The target is a resolvase/invertase-type recombinase catalytic domain-containing protein from a Pseudonocardiales bacterium.

Target sequence: MTANVRPLAFGYLRLSATDPPDVTDQLIAALHAHAYREGLALADIYLDLLDPPVDHPDRSGFCTLMDTLRRYDTCTVLIPTPGHLSRQPDNYAARRTIIEAEAGARLLVIHPAAMSTEQADQ

Starting minibinder sequence: GAFFFFFRKPPKSPEELFEKFLLYYRAYDGNIDELLKDVKMDPEEFLEQVLRFLETPEGRAFFENPADYEKVKRNLEEALERVRREAA

The two are predicted to dock like this:
């Protein structure tokens, strides 16, 4: 019964390979805290590197997120800032569209005004 | 179902198939090999259908910049060649 179950959420992060482990832990904790505040059951978090090596693994974190979203009728995708989805406007727009229109999921950005590019560009 | 993994519904037309291709192409940073892992048709047949539409006037109309058109066409042709070579 969906009325008796918290709506599912999945997190997505893009990380620098040089980020210290406590930055990653802080981002993960922020996703959990926000999911709790929104009444969501955060089931998993998917990760990518900002500058992945050319010989990267079989499936990116974003593609794995999409695989997961296709298994559910409705769910929420949580990201800390827009830059975690993409820093390139065309790629961001496409990713938002396939999450919202194609997968039927809700995109929830914890800090939508931050744009995160100031943090990554600095 | 399985046939819908790349799309929530099967595309109703060659134009709709191409629209979905282009959307995922942009979302996957132009990585066609990654995109093909989501497609539930034969990869060669899929790429042939996409290229066939791309080469029509309707397909060309999706691109304002001719350089973008040529880049997508080249990437599709190279992906089709890889798929055909692996099937041989």
């Amino acid at each position: 019964m969906t009325a008796n179950v918290r709506p599912l959420a999945f997190g997505y992060l893009r990380l620098s390979a040089t980020d210290p482990p406590d930055v990653t832990d802080q981002l993960i904790a922020a996703l959990h805290a926000h999911a709790y505040r929104e009444g969501l059951a955060l089931a998993d978090i998917y990760l990518d590197l900002l500058d992945p090596p050319v010989d990267h693994p079989d499936r990116s974190g974003f593609c794995t997120l999409m695989d997961t979203l296709r298994r559910y009728d409705t769910c929420t995708v949580l990201i800390p800032t827009p830059g975690h989805l993409s820093r390139q406007p065309d790629n961001y727009a496409a990713r938002r569209t396939i999450i919202e229109a194609e997968a039927g999921a809700r995109l929830l950005v914890i800090h939508p005004a931050a744009m995160s590019t100031e943090q990554a560009d600095q | 179902g399985a046939f819908f993994f790349f799309f929530r519904k099967p595309p109703k037309s060659p134009e709709e198939l191409f629209e979905k291709f282009l959307l995922y192409y942009r979302a996957y940073d132009g990585n066609i090999d990654e995109l093909l892992k989501d497609v539930k048709m034969d990869p060669e047949e899929f790429l042939e259908q996409v290229l066939r539409f791309l080469e029509t006037p309707e397909g060309r109309a999706f691109f304002e910049n001719p350089a973008d058109y040529e880049k997508v066409k080249r990437n599709l042709e190279e992906a089709l060649e890889r798929v055909r070579r692996e099937a041989a």

Nothing here was tested at the bench, so all structures and all effects on binding are a model's predictions.

## Step 1: D38Y

What happens when an aspartate in the binder's second helix becomes a tyrosine? D38Y is predicted to be harmless, ranking about level with the parent sequence, the best design so far.

D38 forms salt bridges with the target's R59 and R70, but also sits near the like-charged target residue D67. Tyrosine gives up both bridges and packs against R70. Relief from repulsion and the new packing may offset the loss, or the bridges may simply be worth little. The parent sequence keeps D38.

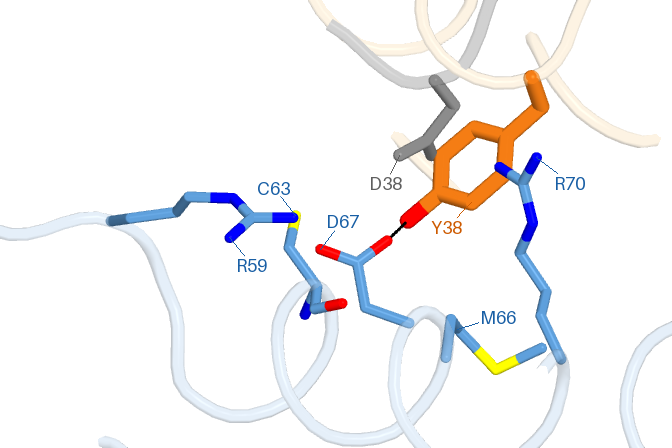
D38Y near target residues R59, C63, M66, D67 and R70, with the old side chain in gray, the new one in orange and the target's residues in blue. The close-ups each come from a single predicted structure, whose polar contacts are dashed; a bond that most other predictions lack is treated as absent in the text.

## Step 2: Y24H

Can histidine stand in for a tyrosine in the binder's first helix? Y24H ranks worse and is set aside.

Y24 lies against the target's I98 and E102. With histidine, the model cannot place the binder reliably, so there are no new contacts to compare. A smaller, more polar ring is plausibly a poorer cover for the hydrophobic I98.

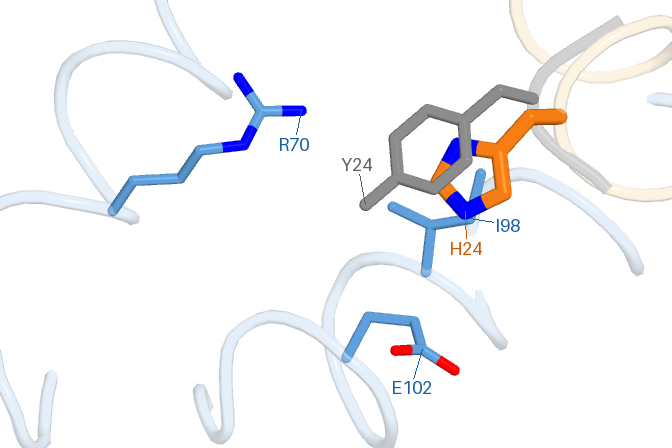
Y24H with target residues R70, I98 and E102.

## Step 3: D29E

How much does one extra methylene matter in the loop between the binder's first two helices? D29E is predicted to strengthen binding greatly.

D29 makes a hydrogen bond to the target's N91 and a salt bridge to its R95. Glutamate drops the hydrogen bond, but bridges both R95 and target R14, and packs along R95 as well. The longer side chain appears to carry the same charge to a spot where two arginines can share it. The gain comes despite two losses elsewhere: binder R26 no longer hydrogen-bonds to N91 through its backbone, and binder D38 lets go of target R70. The design with E29 becomes the parent sequence.

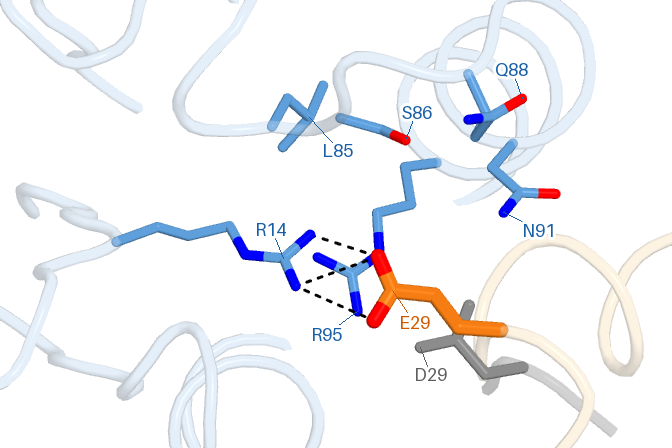
D29E among target residues R14, L85, S86, Q88, N91 and R95.

## Step 4: Y24E

What does an acidic side chain do at binder position 24? Y24E is strongly disfavored by the calculation.

In the current parent sequence, Y24 packs on the target's I98 and hydrogen-bonds to its E102. Glutamate only grazes I98, and the binder's K20 loses its salt bridge to E102. The binder's Y28 picks up contact with I98, but that does not rescue the design. Losing the ring is a likely cause, and a negative charge near E102 may add to the cost. Y24 stays.

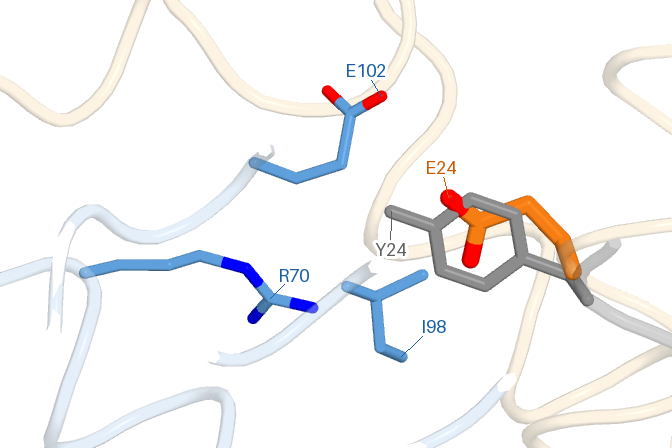
Y24E with target residues R70, I98 and E102.

## Step 5: D38N

What if binder position 38 keeps its shape but loses its charge? D38N leaves the ranking about where it was, and the parent sequence is unchanged.

The salt bridge to target R59 gives way to two hydrogen bonds, one to the backbone of target C63 and one from the binder's backbone to target R70. As in step 1, the charge looks dispensable. Binder E29 also loses its contacts with target R95 in this model at no evident cost, a caution against resting an explanation on any single contact.

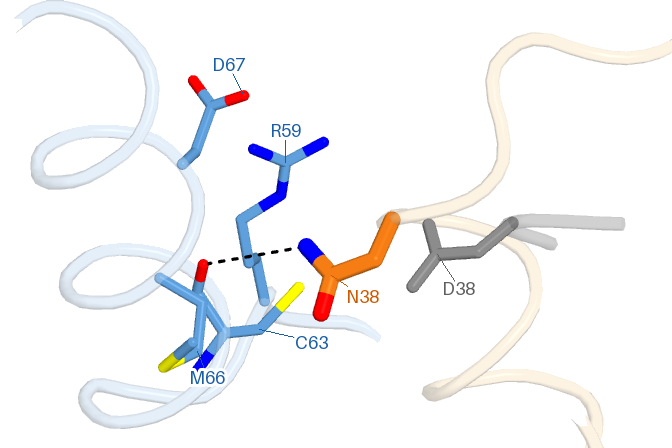
D38N near target residues R59, C63, M66 and D67.

## Step 6: A27L

How does leucine fare in place of an alanine in the binder's first helix? A27L is predicted to be very harmful and is not kept.

A27 nestles against the target's A94, R95 and I98, and its backbone hydrogen-bonds to R95. Leucine yields no dependable model of the complex. The likely reason is space: a methyl group lets the binder's helix lie close to the target's, whereas a longer side chain would hold the two apart.

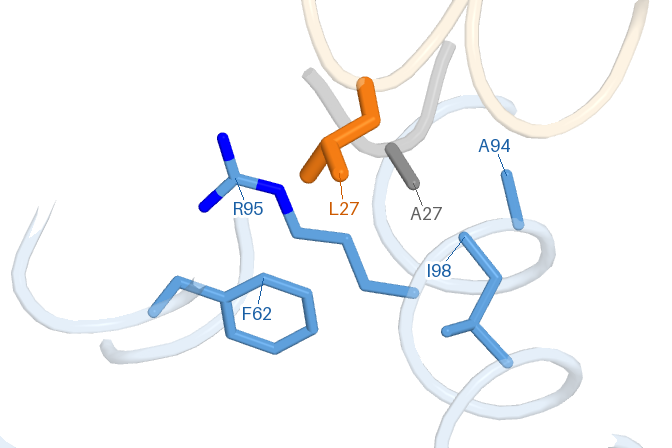
A27L with target residues F62, A94, R95 and I98.

## Step 7: A27W

And what about a flat aromatic side chain at the same binder position? A27W ranks far worse than the parent sequence, which retains alanine.

Again the binder finds no well-defined position on the target. Tryptophan can bury a great deal of surface, but only where there is a cavity to receive it. The patch formed by target A94, R95 and I98 seems to offer none.

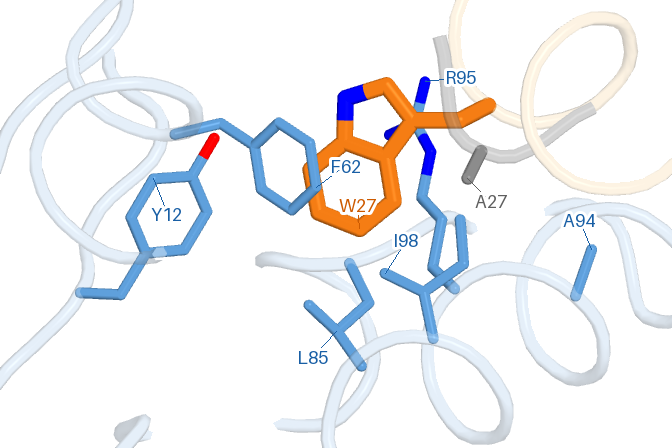
A27W with target residues Y12, F62, L85, A94, R95 and I98.

## Step 8: E29A

What follows from trimming the binder's loop glutamate to a methyl group? E29A is predicted to weaken binding sharply, so E29 remains.

The salt bridges to target R14 and R95 vanish, and alanine merely brushes target N91. The binder shifts on the target. The backbones of its R26 and A27 gain hydrogen bonds to N91, while its E34 loses one to the backbone of target S60. This suggests that E29 helps set the position of the whole binder, and that the new hydrogen bonds are a poor replacement for it.

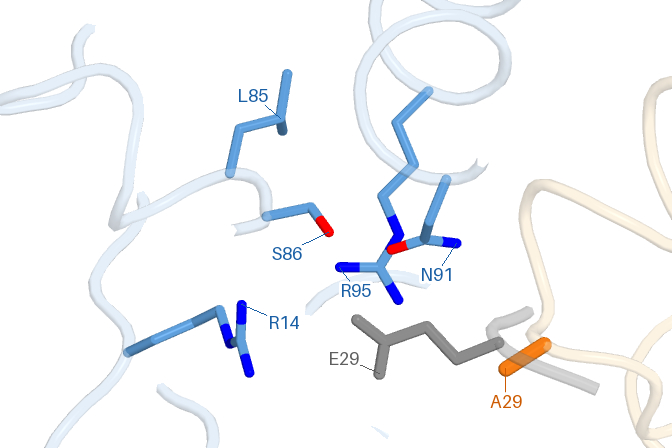
E29A among target residues R14, L85, S86, N91 and R95.

## Step 9: D38A

How does the same trimming play out at binder position 38? D38A is neither favored nor disfavored by the calculation, and it is not adopted.

Alanine loses the salt bridge to target R59 and makes only a backbone hydrogen bond to target R70. Elsewhere, binder F7 settles against the target's M66, R70 and E102, while binder E29 and E34 each lose some packing. Aspartate, tyrosine, asparagine and alanine have each ranked about level here, so a salt bridge seen in a model need not be one the design depends on.

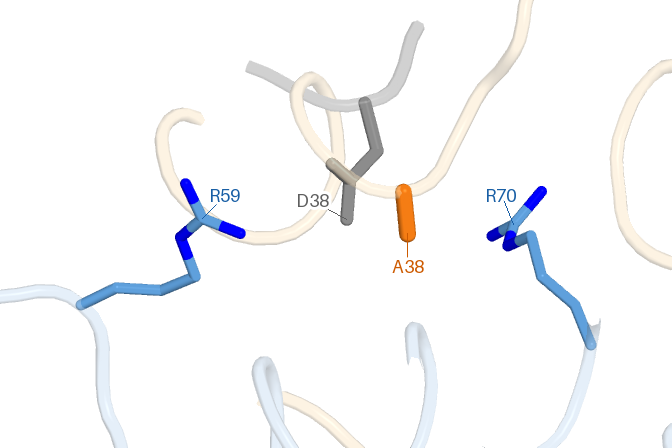
D38A near target residues R59 and R70.

## Step 10: E29R

What is the effect of reversing the charge at binder position 29? E29R is far inferior by the score and is dropped.

Where glutamate paired with the target's R14 and R95, arginine brings a third positive charge close to both. The binder's E34 also loses its hydrogen bond to target S60, and its D38 switches from target R59 to R70. Taken with the aspartate and alanine results, this points to a site that needs both negative charge and sufficient reach.

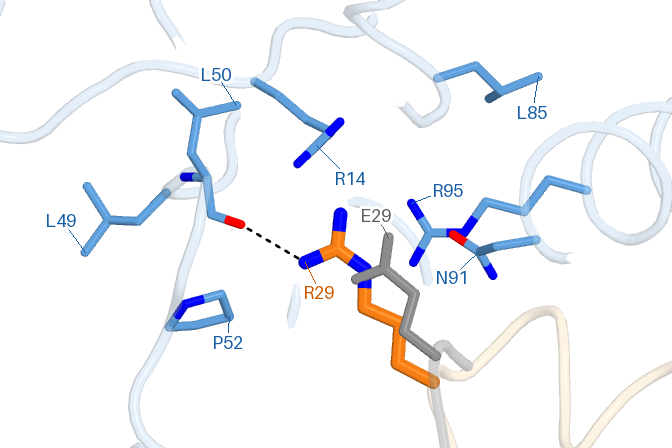
E29R among target residues R14, L49, L50, P52, L85, N91 and R95.

## Step 11: R26P

What does proline do near the end of the binder's first helix? R26P is predicted to be very harmful, and R26 is retained.

R26 has only glancing contact with the target's D90, N91 and A94, yet with proline the model no longer settles on a bound arrangement. Those light contacts hardly explain so large a drop. Proline lacks the backbone NH that a helix uses for hydrogen bonding, so it probably distorts the stretch that presents binder A27 and leads into E29.

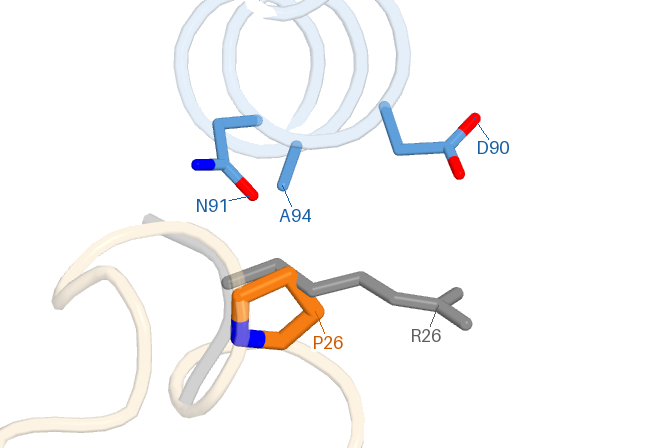
R26P near target residues D90, N91 and A94.

## Step 12: Y24N

How does a small, neutral, polar side chain do at binder position 24? Y24N is predicted to weaken binding substantially and is not carried forward.

Asparagine scarcely reaches the target's I98 and does not reproduce tyrosine's hydrogen bond to target E102. Since it has no charge, repulsion cannot be the whole story at this position. Histidine, glutamate and asparagine are all smaller and more polar than tyrosine, so poor coverage of I98 is an explanation that fits all three.

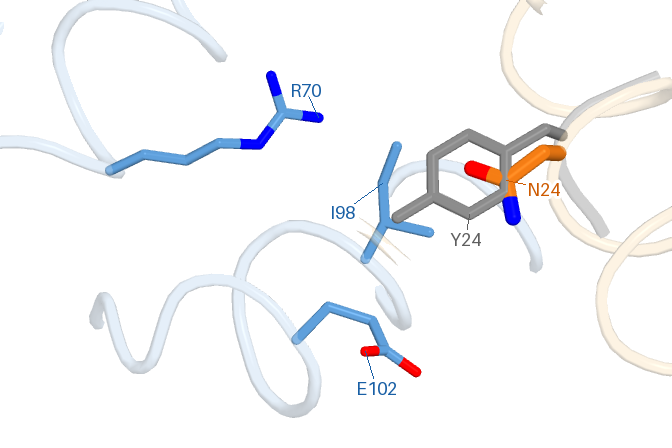
Y24N with target residues R70, I98 and E102.

## Step 13: A27I

What about a β-branched side chain at binder position 27? A27I ranks far worse, leaving the parent sequence as it is.

As with leucine and tryptophan, no trustworthy complex emerges. Isoleucine carries its bulk right beside the backbone, where alanine fits closely against target A94, R95 and I98. Three larger hydrophobic residues of different shapes give the same result, which suggests that size is the constraint.

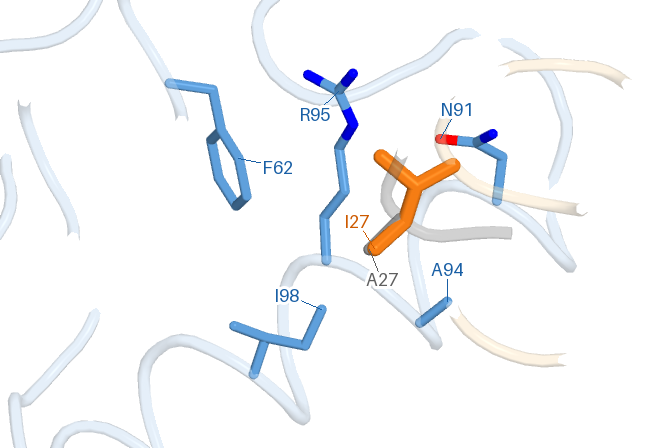
A27I with target residues F62, N91, A94, R95 and I98.

## Step 14: Y28F

What changes when the binder's Y28, in the first helix, loses its hydroxyl? Y28F is predicted to be harmless, with no real gain, so tyrosine stays.

Y28 packs on the target's C63, and phenylalanine keeps that contact while adding target M66. Binder R26 gains packing on the target's D90 and A94, while binder D68 comes near the like-charged D90. The ring seems sufficient for this sulfur-containing patch, with little owed to the hydroxyl.

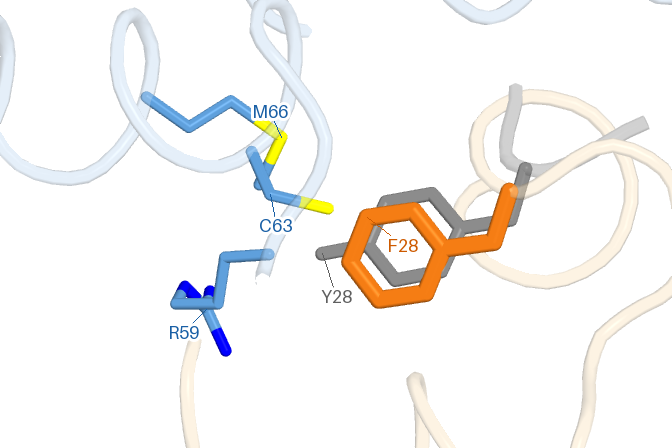
Y28F near target residues R59, C63 and M66.

## Step 15: L23P

How does proline fare in place of a leucine in the binder's first helix? L23P is heavily disfavored by the calculation and is discarded.

L23 rests on the target's A94, T97 and I98, one helical turn from binder A27. Proline retains only a faint contact with A94. It removes hydrophobic packing and probably bends the helix as well, and this one substitution cannot separate the two effects.

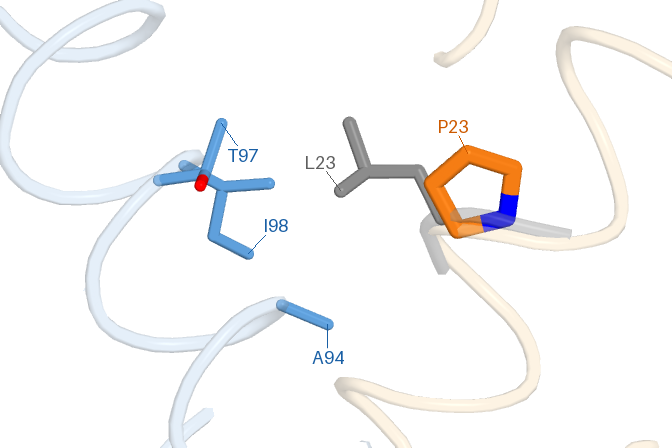
L23P with target residues A94, T97 and I98.

## Step 16: K20Y

What happens when a lysine earlier in the binder's first helix becomes a tyrosine? K20Y is superior by the score and becomes the parent sequence.

K20 forms a salt bridge with the target's E102, whereas Y20 has no consistent contact with the target. The gains appear in a nearby binder loop, where R8 now packs on E102 and forms a salt bridge with it, and F7 packs on target R70. Removing the lysine may free E102 for R8. Any benefit seems indirect, and the contacts alone do not establish its cause.

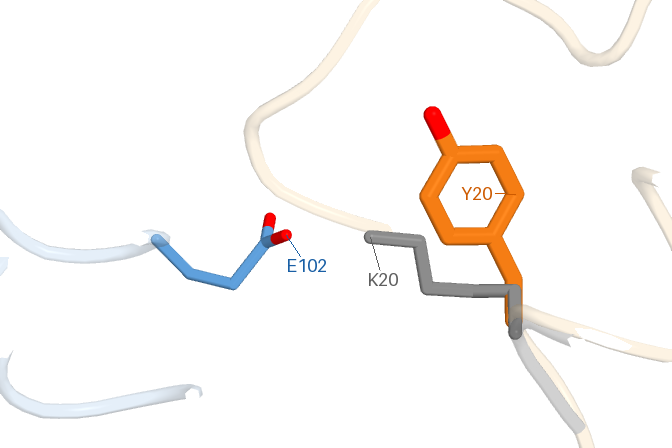
K20Y near target residue E102.

## Step 17: V50A

What comes of shortening a valine in the binder's third helix? V50A ranks about the same as the parent sequence and is not taken up.

Neither valine nor alanine makes lasting contact with the target. Even so, binder R8 loses its contacts with target E102, binder E34 loses its hydrogen bond to target S60, and binder R26 gains packing on target D90. That these shifts cost so little casts doubt on R8 as the sole explanation for step 16.

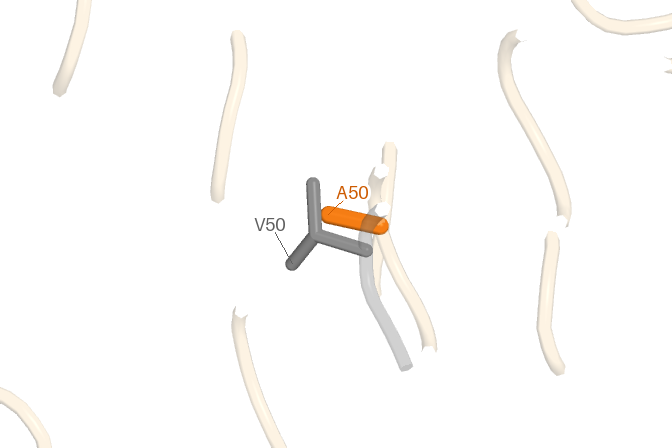
V50A, with no target residue close enough to be drawn.

## The design and the target's preferences

The best design carries K20Y/D29E. It ranks far better than the starting sequence, and its interface is predicted with confidence.

Final sequence: GAFFFFFRKPPKSPEELFEYFLLYYRAYEGNIDELLKDVKMDPEEFLEQVLRFLETPEGRAFFENPADYEKVKRNLEEALERVRREAA

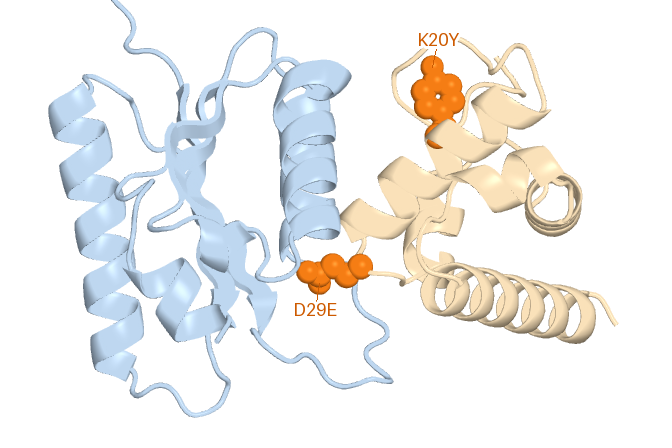
The whole final complex, with the target in pale blue, the binder in pale orange and the side chains that differ from the start as orange spheres.

The predictions favor a binder whose first helix lies closely against the target's A94, R95, T97 and I98. On that helix, they favor leucine at 23 and tyrosine at 24 to cover I98, with a small alanine at 27. Either aromatic ring tried at 28 suits the patch around target C63. In the following loop, glutamate at 29 is preferred, reaching the target's R14 and R95 together. Tyrosine is favored over lysine at binder position 20, although it makes no steady contact.

Binder F7, R8 and E34 complete the modelled interface, around target M66, R70, E102, R59 and C63, but none was substituted, so their importance is untested. Binder position 38 accepts varied side chains, and position 50 accepts alanine. The calculation disfavors bulk at 27, smaller polar residues at 24, proline at 23 or 26, and a short or positively charged side chain at 29.